How can a binder grip a surface that is partly greasy and partly acidic? Exposed hydrocarbon needs close nonpolar packing, whereas carboxylates are costly to strip of water unless they gain polar partners. This site, on a carrier domain-containing protein from Gammaproteobacteria bacterium SG8_31, presented both problems side by side.

Target sequence: MATYEECLKIVRDVLGDQLEPGKTADEKDALVADLGMGSLQMLELVVEIEDLLDISLPLNQLPEIQTVEDFARMLESVSAGSSQ

Starting binder, an 82-residue minibinder: SEQEEINKLIIKRLIRIAKRILRELPDEEIKKLLDEAEANRDDVEKVIELFEKIVEILEEKGEEEAKEHVKNIKEALEILKQ

Modelled complex:
């Protein structure tokens, strides 16, 4: 039952742990172009969120994820399909 | 290397999925395979071999609860084999 805003907060919090001190991730930031994330950093984000929520995110959708908002929407979609 | 770090993350994911499967569908053979994979998590080829056996067991059991987990394991194994 996570809302988009709750999912966005989770993604931003986990990104904040991985980014340089003082750097924050905004909803419209491009994960690669603005935040400098490569394949390893993207996978780190995924795996950390999976551990936090004990869910599995669809790895085959990662190439389509461009922004923090895109990631949060994917997370919202997966969490909406989960039973309690 | 970057590839070694990617492999470690994928193996972490595999272990999490198998632990969740065991909570939902306890199985002694799968538990032994998982324990061995954890003991050998630095050996990518060994982890692949062990999780392929886990997949075989799960597919033989055919439990509906495991279908999405099996899909996720197979996806992760394909990444490790690249």
């Amino acid at each position: 039952m996570a809302t988009y805003e709750e999912c966005l907060k989770i993604v931003r919090d986990v990104l904040g742990d991985q980014l340089e001190p003082g750097k924050t991730a905004d909803e419209k930031d491009a994960l690669v172009a603005d935040l400098g994330m490569g394949s390893l950093q993207m996978l780190e984000l995924v795996v950390e969120i999976e551990d936090l929520l004990d869910i599995s995110l669809p790895l085959n959708q990662l190439p389509e994820i461009q922004t923090v908002e895109d990631f949060a929407r994917m997370l919202e979609s997966v969490s909406a399909g989960s039973s309690q | 290397s970057e590839q070694e770090e990617i492999n470690k993350l994928i193996i972490k994911r595999l272990i999490r999925i198998a632990k969740r499967i065991l909570r939902e569908l306890p199985d002694e053979e799968i538990k032994k395979l998982l324990d061995e994979a954890e003991a050998n998590r630095d050996d990518v080829e060994k982890v692949i071999e062990l999780f392929e056996k886990i997949v075989e067991i799960l597919e033989e059991k055919g439990e509906e609860e495991a279908k999405e987990h099996v899909k996720n394991i197979k996806e992760a194994l394909e990444i490790l084999k690249q």

The target's Leu40, Leu43 and Val47 formed a hydrophobic strip, followed by acidic Glu50, Asp51 and Asp54 and a loop leading to Leu59 and Asn60. The binder faced these with its first and fourth helices. All structures and outcomes here were computed, and none was measured in a laboratory. Each design was built on, and compared with, the best so far, called the working design.

## Design 1: R16M+N72H

The binder's Arg16, in helix 1, formed salt bridges with the target's Glu50, Asp51 and Asp54 and hydrogen bonds with Ser56 and the Ile55 backbone. Its Asn72, in helix 4, grazed Ser56. The predicted effect of R16M+N72H on binding was unfavorable.

His72 packed on Ser56, and Met16 on Glu50 and Asp51. Uncharged methionine made none of arginine's polar contacts, a likely cost.

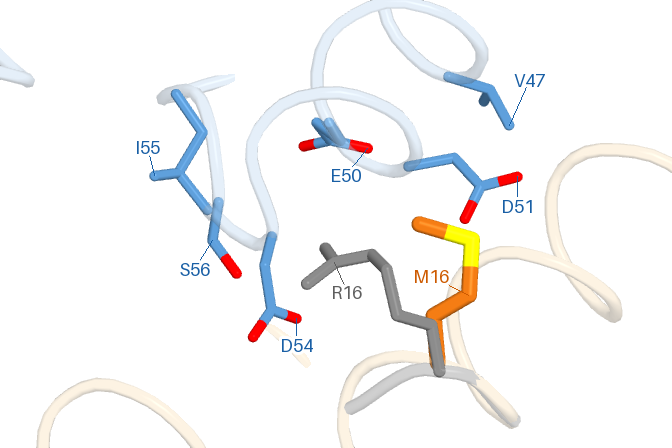
R16M beside the target's Glu50, Asp51 and Asp54, with the old side chain gray, the new one orange and target residues blue. Dashes in these pictures mark polar contacts in a single prediction; a bond that most other predictions lack is treated as absent in the text.

## Design 2: D42H+E75Q

The binder's Asp42, in a loop, had no steady target contact. Its Glu75, in helix 4, packed on the target's Leu59 and hydrogen-bonded to the Asn60 backbone. With D42H+E75Q in place, the target was predicted to be engaged far less well.

His42 made no steady contact either, and Gln75 only brushed both partners. These small changes did not explain so large a drop.

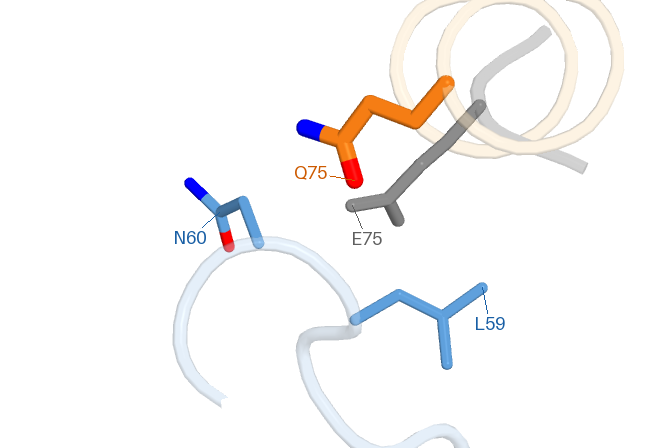
E75Q near the target's Leu59 and Asn60.

## Design 3: R13H+E75Q

The binder's Arg13, in helix 1, formed a salt bridge with the target's Glu50, packed on Leu59 and hydrogen-bonded to the Leu57 backbone. Glu75 touched Leu59 and Asn60. Making R13H+E75Q sent predicted binding sharply down.

Gln75 held Asn60. His13 still touched Glu50 and Leu59 but lost the salt bridge and backbone bond, while neighboring Arg16 lost several polar contacts. Histidine was probably too short and too weakly basic.

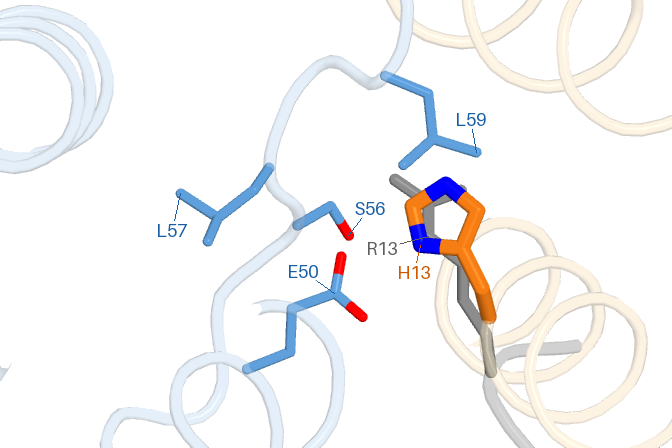
R13H beside the target's Glu50, Leu57 and Leu59.

## Design 4: I10M+E75Q

The binder's Ile10, in helix 1, packed on the target's Leu43, and Glu75 lay against Leu59 and Asn60. The I10M+E75Q complex was predicted to be tighter, and this variant became the working design.

Met10 lightly touched Leu43, Val47 and Leu59, and Gln75 packed on Leu59. Flexible methionine may have suited this patch, and glutamine removed a negative charge facing an acidic target. Neither could take sole credit, and E75Q had also appeared in two poorer designs.

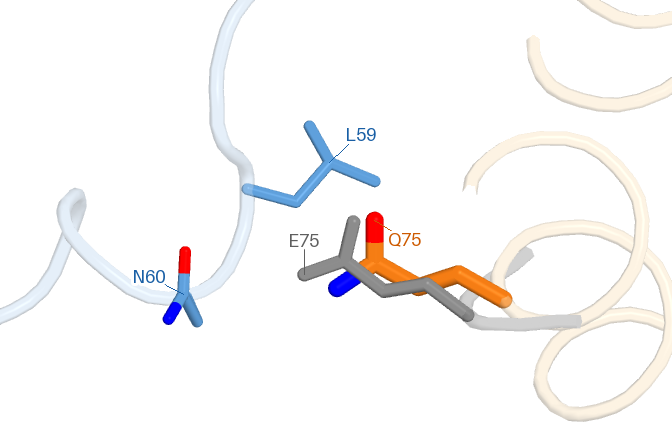
E75Q beside the target's Leu59 and Asn60.

## Design 5: R16F+R20E

The binder's Arg16 now bonded to the target's Glu50, Ile55 and Ser56. Arg20, a helical turn along, formed a salt bridge with Asp54 and touched Ser83 and Gln84. The sequence containing R16F+R20E was predicted to bind far more loosely.

No reliable bound arrangement emerged. Removing two positive charges and placing a carboxylate near Asp54 plausibly turned attraction into repulsion.

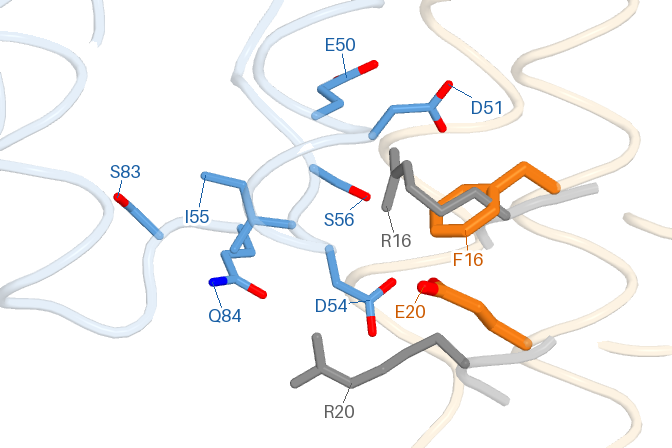
R16F+R20E near the target's Glu50, Asp51 and Asp54.

## Design 6: R16H+R20K

The same two binder arginines, paired with the target's Glu50 and Asp54, were replaced by R16H+R20K. The computed verdict was strongly unfavorable.

His16 kept the Ile55 backbone bond, but Lys20 scarcely reached Asp54 and Ser56, and both salt bridges disappeared. Arginine's reach and broad hydrogen-bonding group seemed to matter alongside its charge.

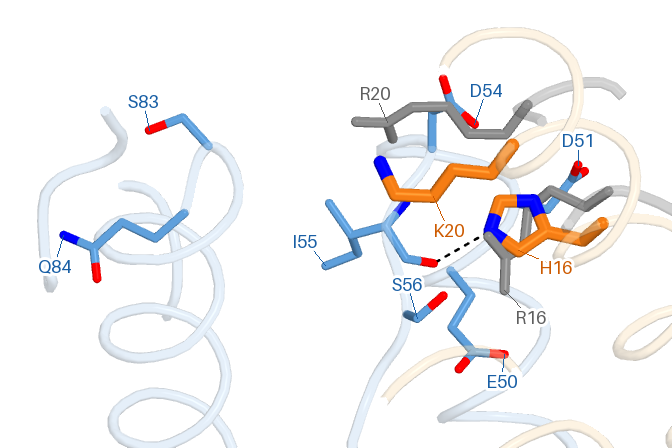
R16H+R20K near the target's Glu50, Asp54, Ile55 and Ser56.

## Design 7: I6V+R13K

The binder's Ile6, in helix 1, packed on the target's Leu43, while Arg13 linked Glu50, Leu57 and Leu59. With I6V+R13K, modelled engagement was poorer than in the working design.

Both new residues kept their predecessors' contacts, although the binder's Arg16 traded Glu50 for Asp51 and lost Ile55. Smaller side chains may have fitted less snugly, but the contacts gave no clear cause.

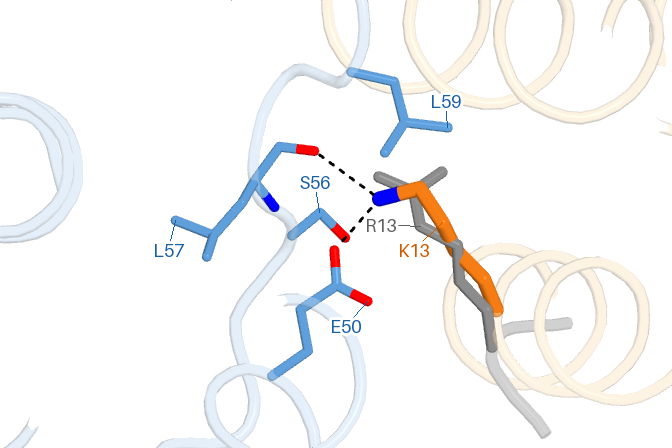
R13K beside the target's Glu50, Leu57 and Leu59.

## Design 8: L9F+M10L

The binder's Leu9, in helix 1, packed on the target's Leu43, Glu44 and Val47, and Met10 skimmed the adjoining surface. Introducing L9F+M10L greatly lowered predicted binding.

The binder could not be placed with confidence. Both replacements were hydrophobic, so shape was the likelier problem, perhaps a rigid ring crowding the target helix.

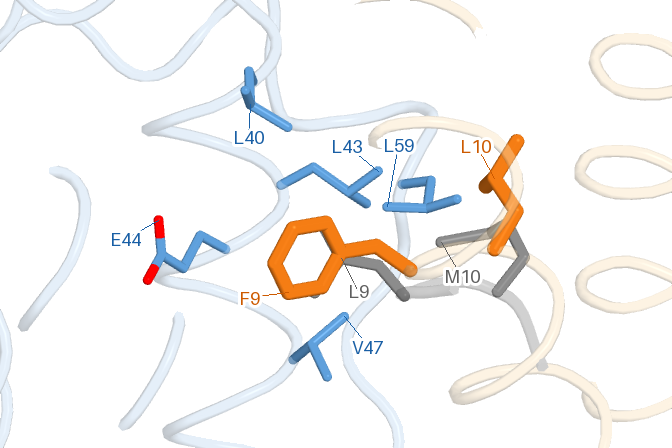
L9F+M10L near the target's Leu43, Glu44 and Val47.

## Design 9: R16H+I79K

The binder's Arg16 held the target's Glu50, Ile55 and Ser56, while Ile79, in helix 4, just reached Leu59. The R16H+I79K complex was expected to be much weaker than that of the working design.

Lys79 remained marginal, and His16 contacted only Asp54. Losing the arginine network was again a plausible cause.

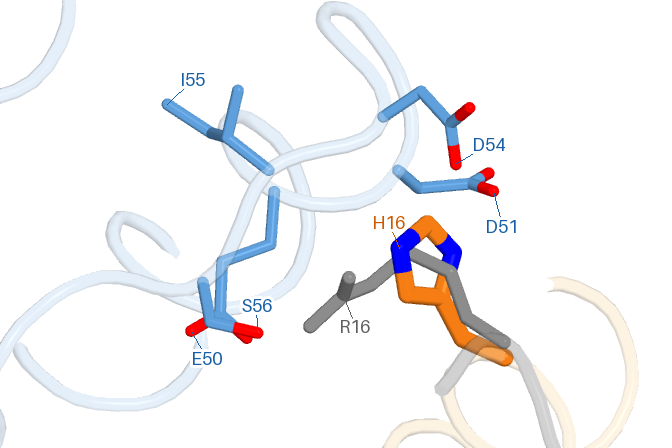
R16H near the target's Glu50, Asp54 and Ser56.

## Design 10: E5P+A76S

The binder's Glu5, early in helix 1, packed on the target's Leu40. Its Ala76, in helix 4, had no steady contact. The sequence containing E5P+A76S was predicted to bind more tightly and became the working design, retaining I10M+E75Q.

Pro5 packed on Leu40, Ser76 grazed Leu59, and the binder's Lys12 and Arg16 regained salt bridges with Asp51. Proline is often tolerated near a helix's start, and its nonpolar ring may have suited leucine, though its contribution was not isolated.

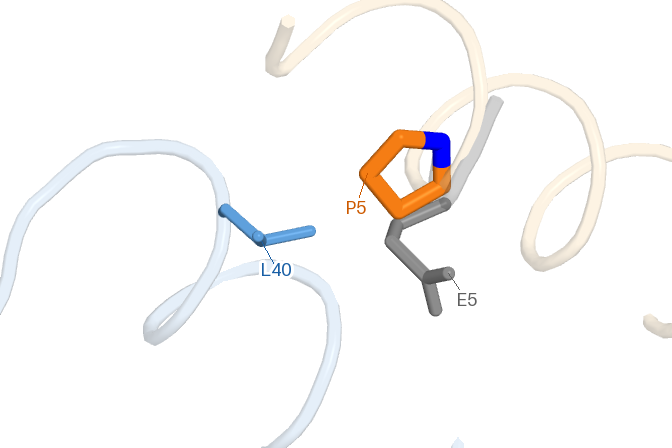
E5P beside the target's Leu40.

## Design 11: L9I+R13N

The binder's Leu9 sat on the target's Leu43, Glu44 and Val47, and Arg13 paired with Glu50. The prediction for L9I+R13N was heavily unfavorable.

No dependable complex was obtained. Isoleucine branches closer to the backbone than leucine, and asparagine is short and neutral, so both packing and charge pairing may have suffered.

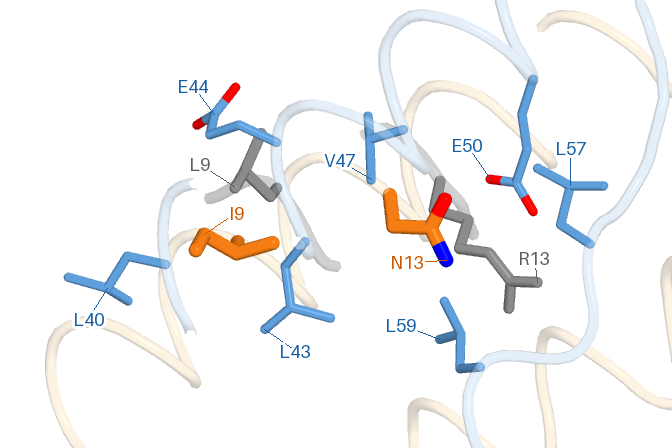
L9I+R13N near the target's Leu43, Val47 and Glu50.

## Design 12: L9F+R13A

L9F+R13A altered the same binder residues, over the target's hydrophobic strip and Glu50. With these substitutions, the target was predicted to be held far less well.

The binding geometry was again uncertain. Alanine could supply none of arginine's side-chain bonds, and phenylalanine may have been too bulky.

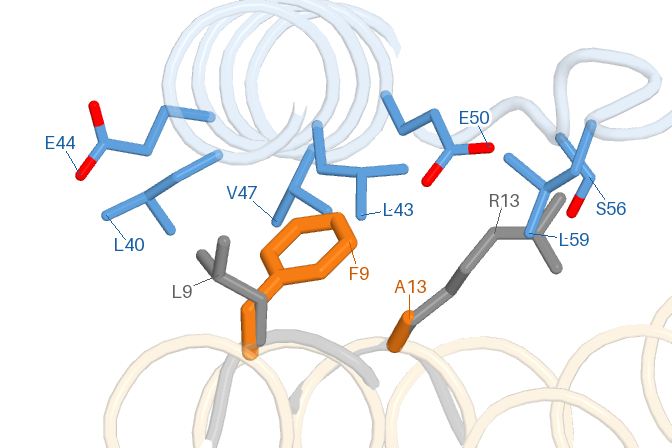
L9F+R13A, laid onto the earlier design's pose, near the target's Leu43, Val47 and Glu50.

## Design 13: R13Q+R16W

Together, the binder's Arg13 and Arg16 engaged the target's Glu50, Asp51, Asp54 and the following loop. Making R13Q+R16W cut predicted binding steeply.

No convincing placement resulted. Two neutral replacements presumably left the acidic cluster without its main counter-charges.

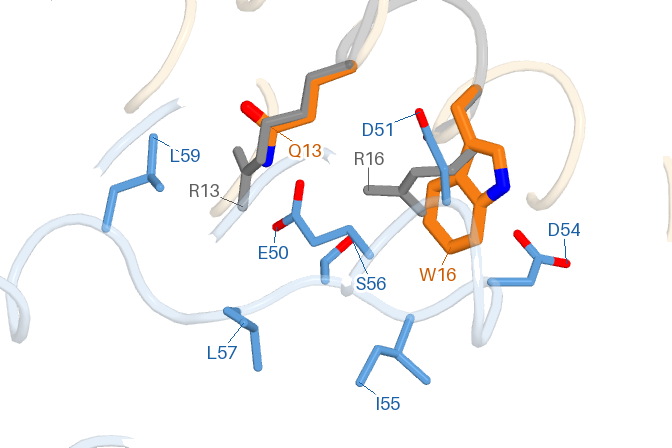
R13Q+R16W, laid onto the earlier design's pose, near the target's Glu50, Asp51 and Asp54.

## Design 14: K12H+Q75Y

The binder's Lys12, in helix 1, formed a salt bridge with the target's Asp51. Its Gln75 now hydrogen-bonded to Asn60 and the Leu59 backbone. The K12H+Q75Y complex was modelled as less tight than that of the working design.

His12 hydrogen-bonded to Asp51 without a salt bridge, and Tyr75 packed on Leu59 and Asn60 without hydrogen bonds. Ring packing apparently did not repay the polar losses.

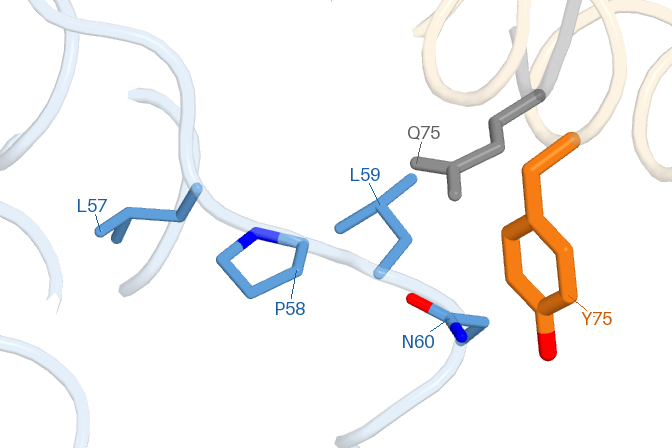
Q75Y beside the target's Leu59 and Asn60.

## Design 15: P5E+R16N

The binder's Pro5 rested on the target's Leu40, and Arg16 bridged Glu50, Asp51 and Asp54. The sequence containing P5E+R16N was expected to bind more loosely.

The restored Glu5 still packed on Leu40, but Asn16 made only a hydrogen bond to Asp51. The lost network was the more visible cost, although removing proline may have contributed.

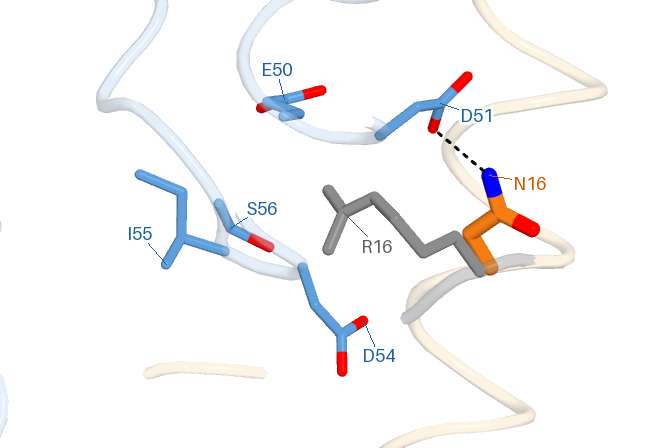
R16N near the target's Glu50, Asp51 and Asp54.

## Design 16: R13Q+R16N

The binder's Arg13 and Arg16 shared the target's Glu50 and bonded to the nearby loop backbone. For R13Q+R16N, the computed effect was very unfavorable.

Gln13 hydrogen-bonded to Glu50, while Asn16 hardly reached Asp51. Neutral amides, though polar, appeared to be poor replacements for long cations.

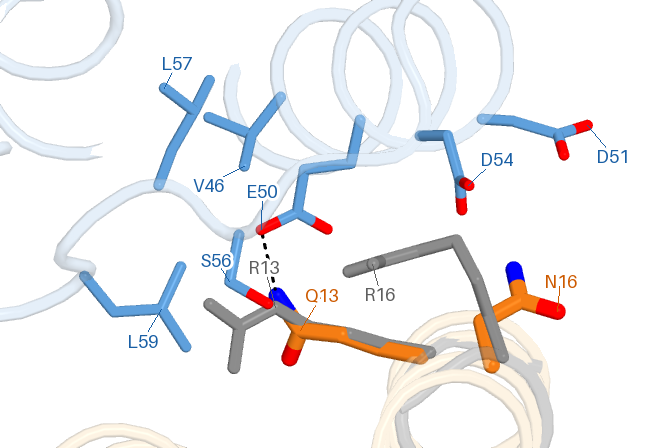
R13Q+R16N near the target's Glu50, Asp51 and Asp54.

## What the predictions favored

Design 10 was the best overall, carrying E5P+I10M+E75Q+A76S. Its interface was confidently modelled, and its predicted binding was far better than the starting binder's.

Final sequence: SEQEPINKLMIKRLIRIAKRILRELPDEEIKKLLDEAEANRDDVEKVIELFEKIVEILEEKGEEEAKEHVKNIKQSLEILKQ

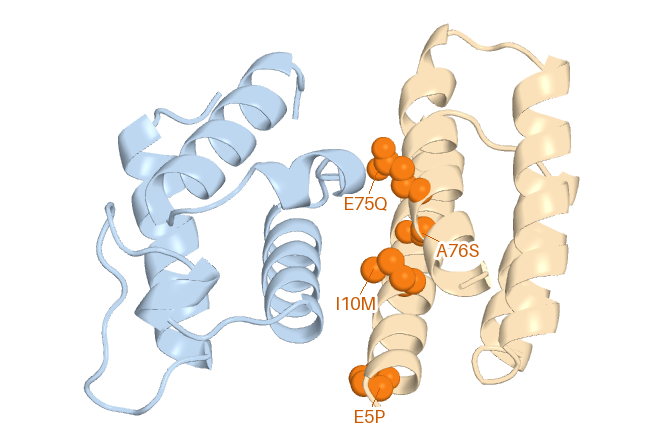
The final complex, with the target pale blue, the binder pale orange and side chains that differ from the start as orange spheres.

Over the target's Leu40, Leu43 and Val47, the predictions favored nonpolar binder residues: Pro5, Ile6, Leu9 and Met10. Every design replacing Leu9, with phenylalanine or isoleucine, lost a credible binding geometry.

Against the target's Glu50, Asp51 and Asp54, they favored long positive side chains. The binder's Arg13 and Arg16 were central, combining salt bridges with hydrogen bonds to the loop backbone, and Lys12, Arg20 and Arg23 supported them. Every design replacing either central arginine fared worse. At the target's Leu59 and Asn60, the best design offered a neutral, hydrogen-bonding amide, Gln75.

Because substitutions came in pairs, these preferences remained inferences. The predictions argued against reshaping binder position 9, putting shorter, neutral or aromatic residues at 13 and 16, and adding negative charge opposite the target's acidic cluster.